Researcher: The target is a DNA-binding helix-turn-helix protein, or possibly one domain of it.

Target sequence: MHVRKFFKFVYHTINAVTFGGASMTEAELIIDRLYSLMRERNLTVNRLATLANITPSSLSSLIYRKSVPRVDMLHALCSALGITVHDFFDFPPYNEVEK

Starting binder, an 80-residue minibinder: SSPGERAMLRLLIRISRILIRILRARIARLERRKEALRGYTPPASHREQLREFLRALREHKATVAQLEKYIREARAELAQ

A model of the two together, with the target as the first chain:
Amino acid sequence: MHVRKFFKFVYHTINAVTFGGASMTEAELIIDRLYSLMRERNLTVNRLATLANITPSSLSSLIYRKSVPRVDMLHALCSALGITVHDFFDFPPYNEVEK
Amino acid sequence: SSPGERAMLRLLIRISRILIRILRARIARLERRKEALRGYTPPASHREQLREFLRALREHKATVAQLEKYIREARAELAQ
């Protein structure tokens, strides 16, 4: 067992996780929630876009974390998912008051 | 191995388990994105972004595998 090699690998991994892996933005939080809801329903980008009457390209741009969706797009996506916008935001930090 | 070396190995195992948890959460998020793209053919303008995304997924998985290997080796050393 090379203890020095293990230490160096852990040290580099900490740096990569800390500096290379930024905290989640608002867009990332919203898009992660969307992916979770899609997975529960076994939906793909193509299928969800069809149900929401939007282009797959518009939806795929969210996948690459380019922007926060506008409320009208979010409402269309929620309608296609069979949930309310209120239900969509029922997760931290959006369902709690900051201290 | 010396008592100091054994203490270092135990610490590295604890830290590694924390890192694996963080990386597995990131892998799960990237896997959901990959699954959502099933059947979607990206335009040329998105190909580099897709390659970077897939590279990040592969790198996270490789890092977890290497940490798991080091943990196994360290535990074997500590059992002697």

Where does the binder sit?

Modeller: Its two helices lie against a greasy stretch of the target running from M1 to V17. The end of its first helix and the following loop reach a more polar region, around target D32, Y35, R39 and Y64. All the structures and outcomes here are computed, and none is measured.

Researcher: Call the best design so far the template. What does E77→K do to the strength of the complex?

Modeller: It is predicted to weaken it. E77, in the binder's second helix, rests against target M1, and the mutant has no reliable pose. The charge reversal may be unwelcome near the target's amino terminus, but that is a guess. E77 stays.

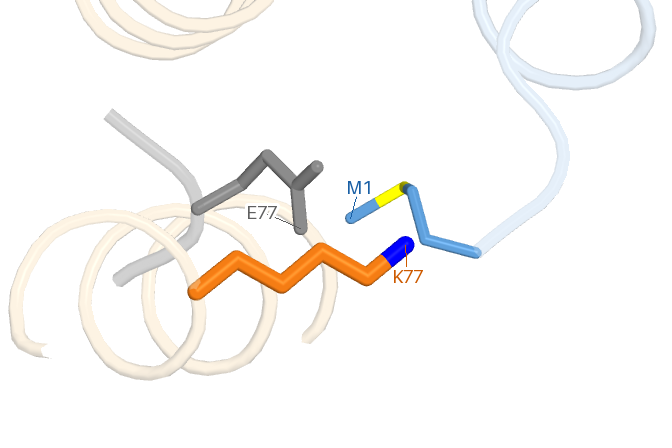
E77→K beside target M1, with the old side chain gray, the new one orange and target residues blue. Dashes in these pictures mark polar contacts in a single prediction; only those that persist from model to model count as bonds in the text.

Researcher: How does R33→K look for binding?

Modeller: Unremarkable, with predicted binding unchanged. In the first helix, arginine lies against target Y35. Lysine keeps that contact and the positive charge, and also reaches target I63. The template is unchanged.

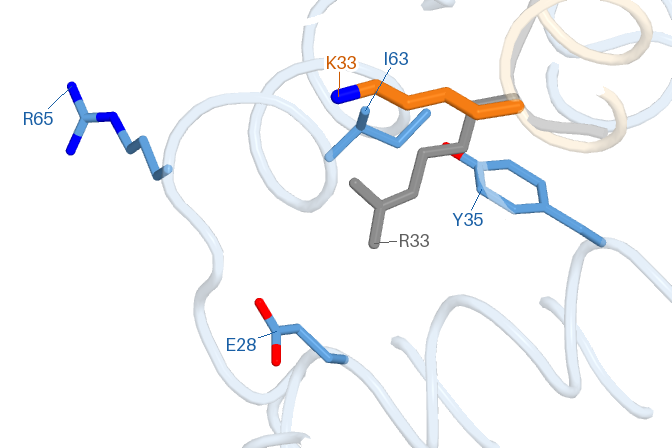
R33→K with target E28, Y35, I63 and R65.

Researcher: Is the R38→F mutant predicted to bind more strongly?

Modeller: No, it appears comparable, and is not kept. The loop arginine touches target T44, while phenylalanine finds no steady partner, and binder R29 loses target M24. Those contacts seem to matter little.

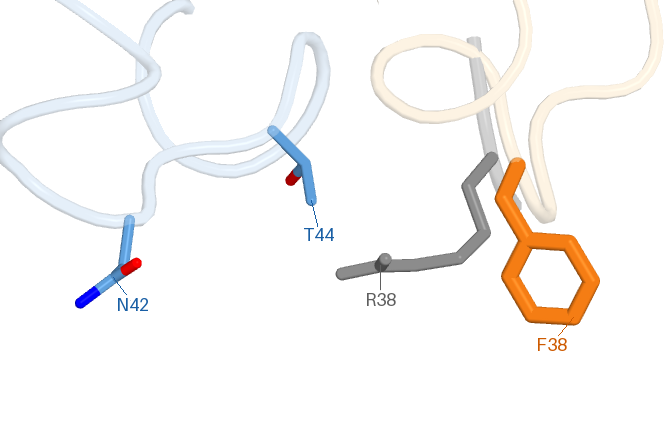
R38→F near target N42 and T44.

Researcher: What does L37→Y do to the complex?

Modeller: Nothing notable in the prediction. Leucine, at the end of the first helix, only grazes target V45 and Y64. Tyrosine contacts both, adds target Y35 and I63, and hydrogen-bonds to target S60. The contacts don't explain why this brings no gain. L37 stays.

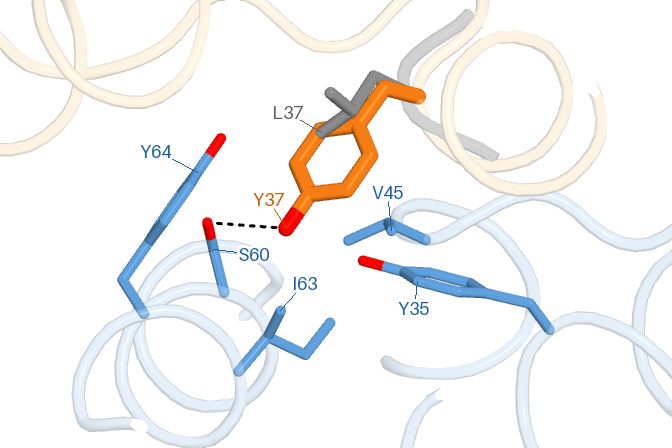
L37→Y among target Y35, V45, S60, I63 and Y64.

Researcher: How does L50→N look?

Modeller: Very promising: predicted binding improves greatly. Leucine in the second helix hardly reaches target Y64, whereas asparagine hydrogen-bonds to it. Binder Q49 also gains a hydrogen bond to that tyrosine's backbone. A short amide probably suits this spot because it gives the tyrosine a polar partner, which leucine cannot. This mutant becomes the template.

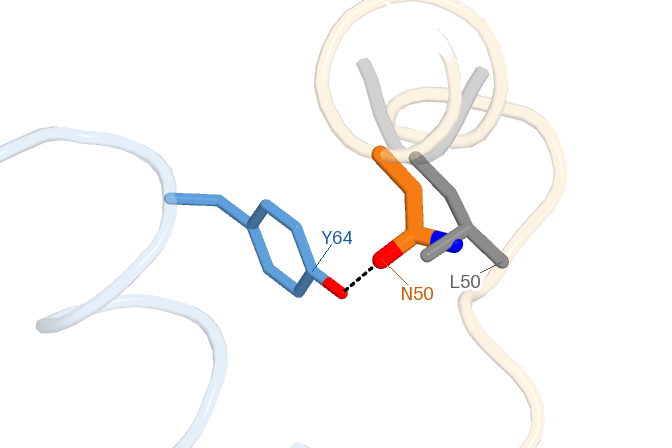
L50→N next to target Y64.

Researcher: Is A36→L + Q49→H + N50→V predicted to bind more strongly?

Modeller: No, it appears to bind much more weakly. Binder A36 sits against target Y35 and M38, with a backbone hydrogen bond to target V45. Leucine adds target I63 but loses that bond. H49 and V50 still touch target Y64, yet neither hydrogen-bonds to it. The lost bonds are a plausible cause, though no single mutation can be blamed. The template stands.

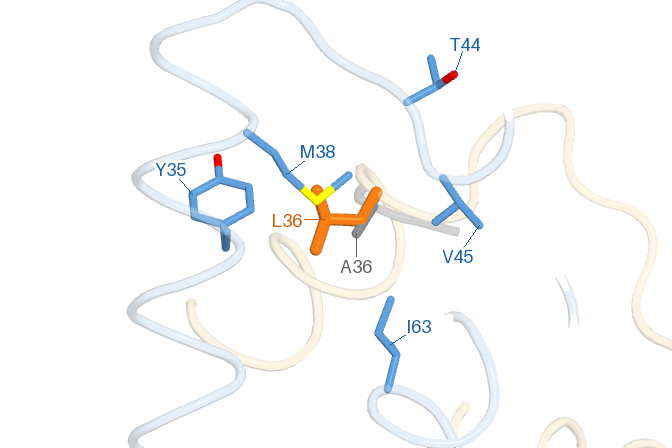
A36→L with target Y35, M38, T44, V45 and I63.

Researcher: What does I71→M do to the strength of the complex?

Modeller: Nothing notable is predicted. Both side chains only brush target F6 from the second helix, so this looks like an exchange of similar greasy residues at the margin. I71 stays.

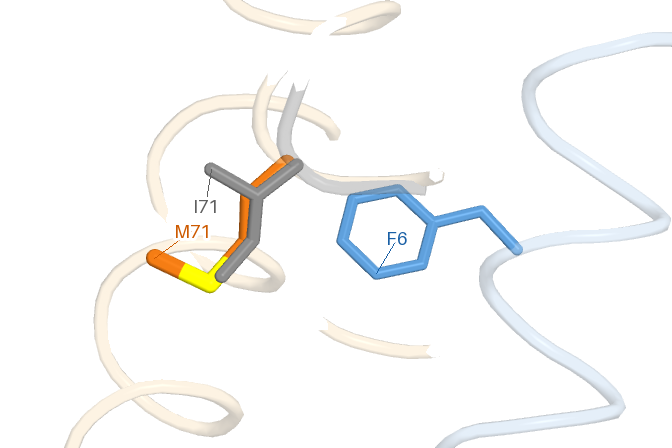
I71→M near target F6.

Researcher: How does S16→A + A36→I + L37→K look for binding?

Modeller: Very poor; modelled binding deteriorates sharply. A16 settles against target F6 and K37 against target Y64. I36 keeps target Y35 and M38 but, like leucine there, loses the backbone bond to target V45. Larger side chains may push the backbones apart, although these combined mutants cannot prove it. None of the mutations is kept.

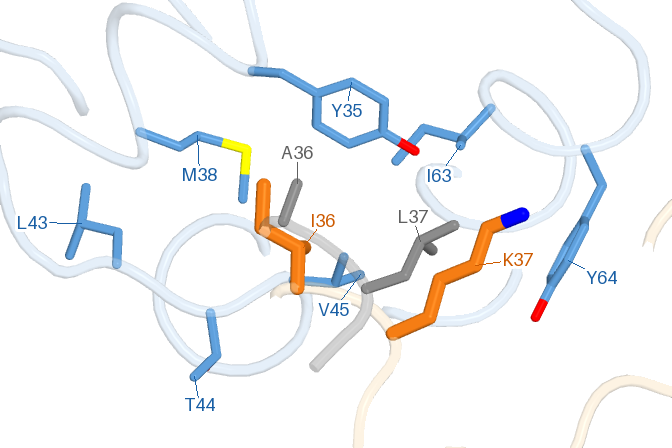
A36→I and L37→K with target Y35, M38, L43, T44, V45, I63 and Y64.

Researcher: Is S16→F + I22→L + R32→W predicted to bind more strongly?

Modeller: No, it appears far weaker, and has no trustworthy pose. In the template's first helix, S16 skims target F6 and V10, I22 rests on target V17, and R32 forms a salt bridge with target D32. Tryptophan cannot make that bridge, and phenylalanine needs much more room than serine. Either could hurt, as could the reshaping at position 22. The template stands.

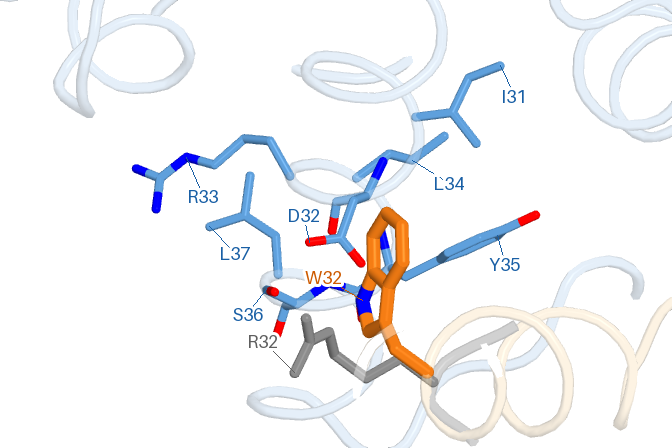
R32→W, laid onto the earlier design's pose, with target residues I31 to L37, including D32, Y35 and S36.

Researcher: What does R33→K do now that the template carries N50?

Modeller: It is predicted to strengthen the complex. Lysine lies against target Y35 just as arginine does. Elsewhere, binder L37 and N50 gain packing with target Y64, while binder Q49 loses its backbone bond there. Subtle resettling may be responsible, but the contacts give no clear reason. The same mutation was neutral earlier, so its effect appears to depend on the background. K33 joins the template.

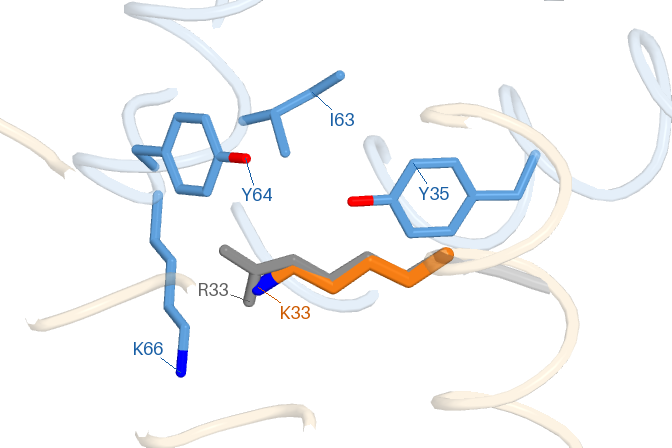
R33→K with target Y35, I63, Y64 and K66.

Researcher: How does S16→Y look?

Modeller: Very poor, with a large predicted loss of binding. Serine touches target F6. Tyrosine contacts F6 and V10 and hydrogen-bonds to the F6 backbone, but in the binder's second helix T63 loses target F9 and Y70 loses target K5. The ring may wedge the surfaces apart. S16 stays.

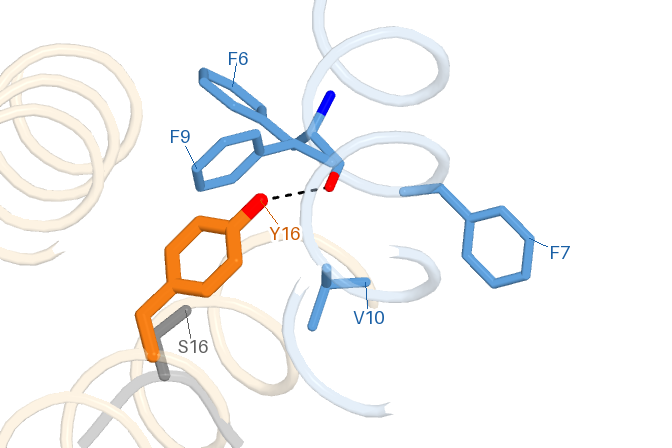
S16→Y among target F6, F7, F9 and V10.

Researcher: Is S16→I predicted to bind more strongly?

Modeller: No, it appears much weaker and is dropped. Isoleucine trades target F6 for V10, while binder I15 loses V10 and binder Y70 again loses target K5. Despite the greasy surroundings, there seems to be little room here. That fits the phenylalanine mutant too. Alanine is small, but its poor result came with other mutations, so it remains unresolved.

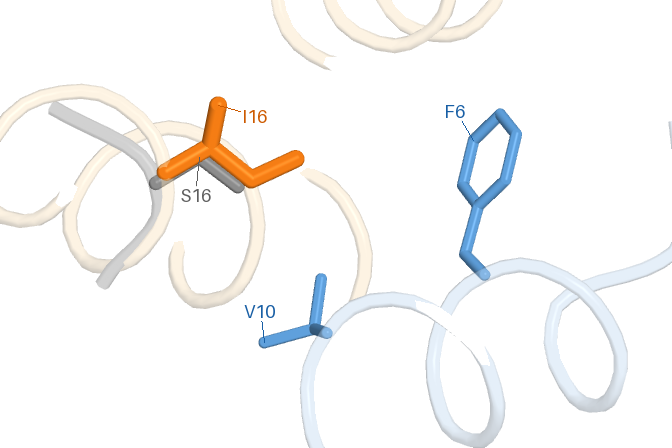
S16→I between target F6 and V10.

Researcher: What does E5→L do to the complex?

Modeller: Nothing notable for predicted strength. Near the start of the first helix, glutamate has no steady contact in this template. Leucine reaches target V3, but binder L9 and S16 lose target F6, so the changes may cancel. E5 stays.

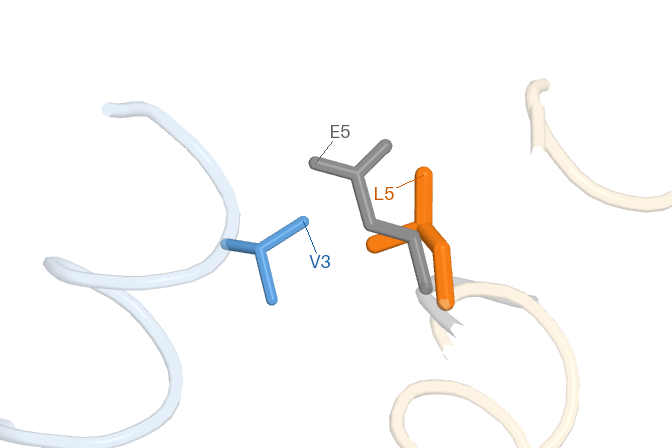
E5→L beside target V3.

Researcher: How does M8→N + H46→Y + E48→R look for binding?

Modeller: Promising: computed binding improves. N8, in the first helix, gives up methionine's contact with target V3. Position 48, in the second, has no steady target contact before or after. In the loop, tyrosine keeps histidine's contact with target Y64 and adds target S60, while binder L37 gains target Y35 and V45. The larger ring may seat the loop better, but its contribution isn't isolated. All three mutations enter the template.

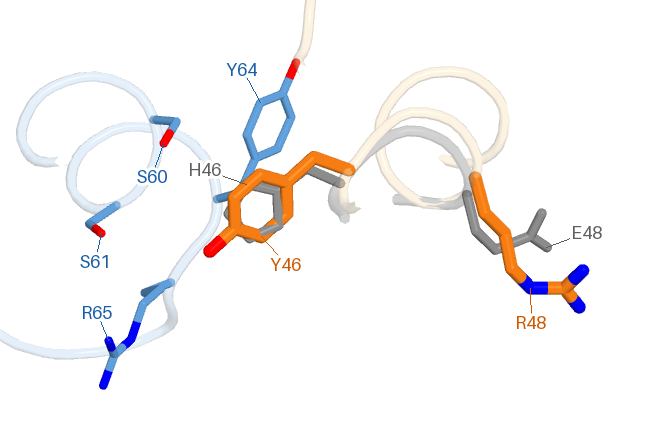
H46→Y and E48→R with target S60, S61, Y64 and R65.

Researcher: Is N50→R predicted to bind more strongly?

Modeller: No, it appears far weaker. Arginine still touches target Y64 but loses the hydrogen bond, and binder L37 slips off target Y35 and V45. Leucine and valine also lack that bond, which suggests that the length and geometry of asparagine matter more than polarity alone. N50 stays.

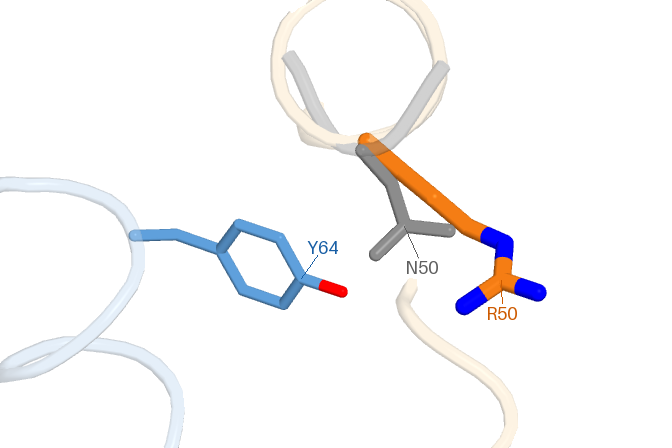
N50→R next to target Y64.

Researcher: What does Y40→I do to the strength of the complex?

Modeller: It weakens it greatly in the prediction. This loop tyrosine spreads across target V45, N46, L59, I63 and Y64, and isoleucine retains only V45. A short branched side chain probably cannot span the surface that the ring covers. Y40 stays.

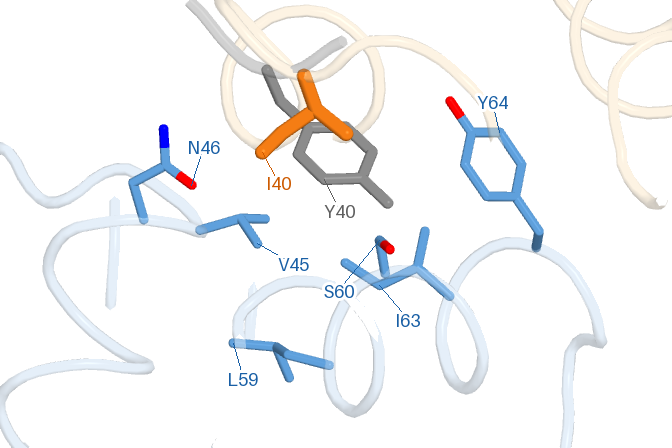
Y40→I with target V45, N46, L59, S60, I63 and Y64.

Researcher: Which design is best overall?

Modeller: The one carrying M8→N + R33→K + H46→Y + E48→R + L50→N. It is predicted to bind far better than the starting design, and its interface is modelled with confidence.

Final sequence: SSPGERANLRLLIRISRILIRILRARIARLERKKEALRGYTPPASYRRQNREFLRALREHKATVAQLEKYIREARAELAQ

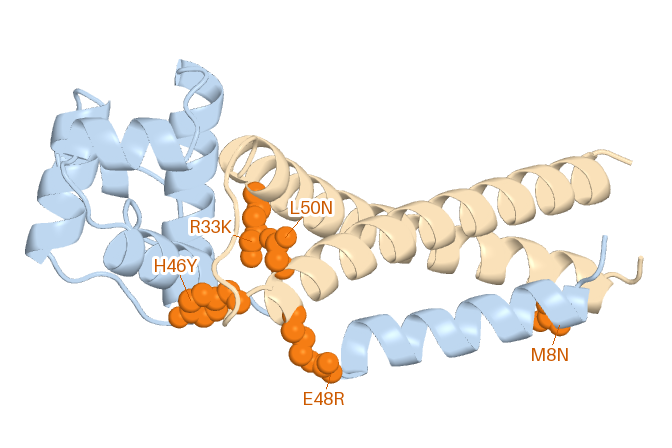
The final complex, with the target pale blue, the binder pale orange and side chains that differ from the start as orange spheres.

Researcher: So what does this target want from a binder?

Modeller: The predictions favor a hydrophobic face along the target's first helix. Binder L12, I15, L19, I22 and L23 cover the stretch from target F6 to V17, while binder L67 and Y70 meet target F9. That face is mostly inferred from the structure, since few mutants probe it. Within it, position 16 does best as the small serine.

In the middle, the modelled complex pairs opposite charges, binder R32 with target D32 and binder E35 with target R39. Binder K33 lies on target Y35, and the small binder A36 appears to let the backbone bond to target V45. Around target Y64, the clearest preferences are for binder Y40 as a broad aromatic surface and binder N50 as a short hydrogen-bonding partner. Binder Y46 fits there too, though its evidence is shared with other mutations.

The predictions argue against bulk at binder position 16 and, less certainly, 36. They also disfavor swapping the ring at 40 for isoleucine, losing the hydrogen bond at 50, and putting lysine at 77. Extra contacts alone, as with tyrosine at 37, need not improve predicted binding.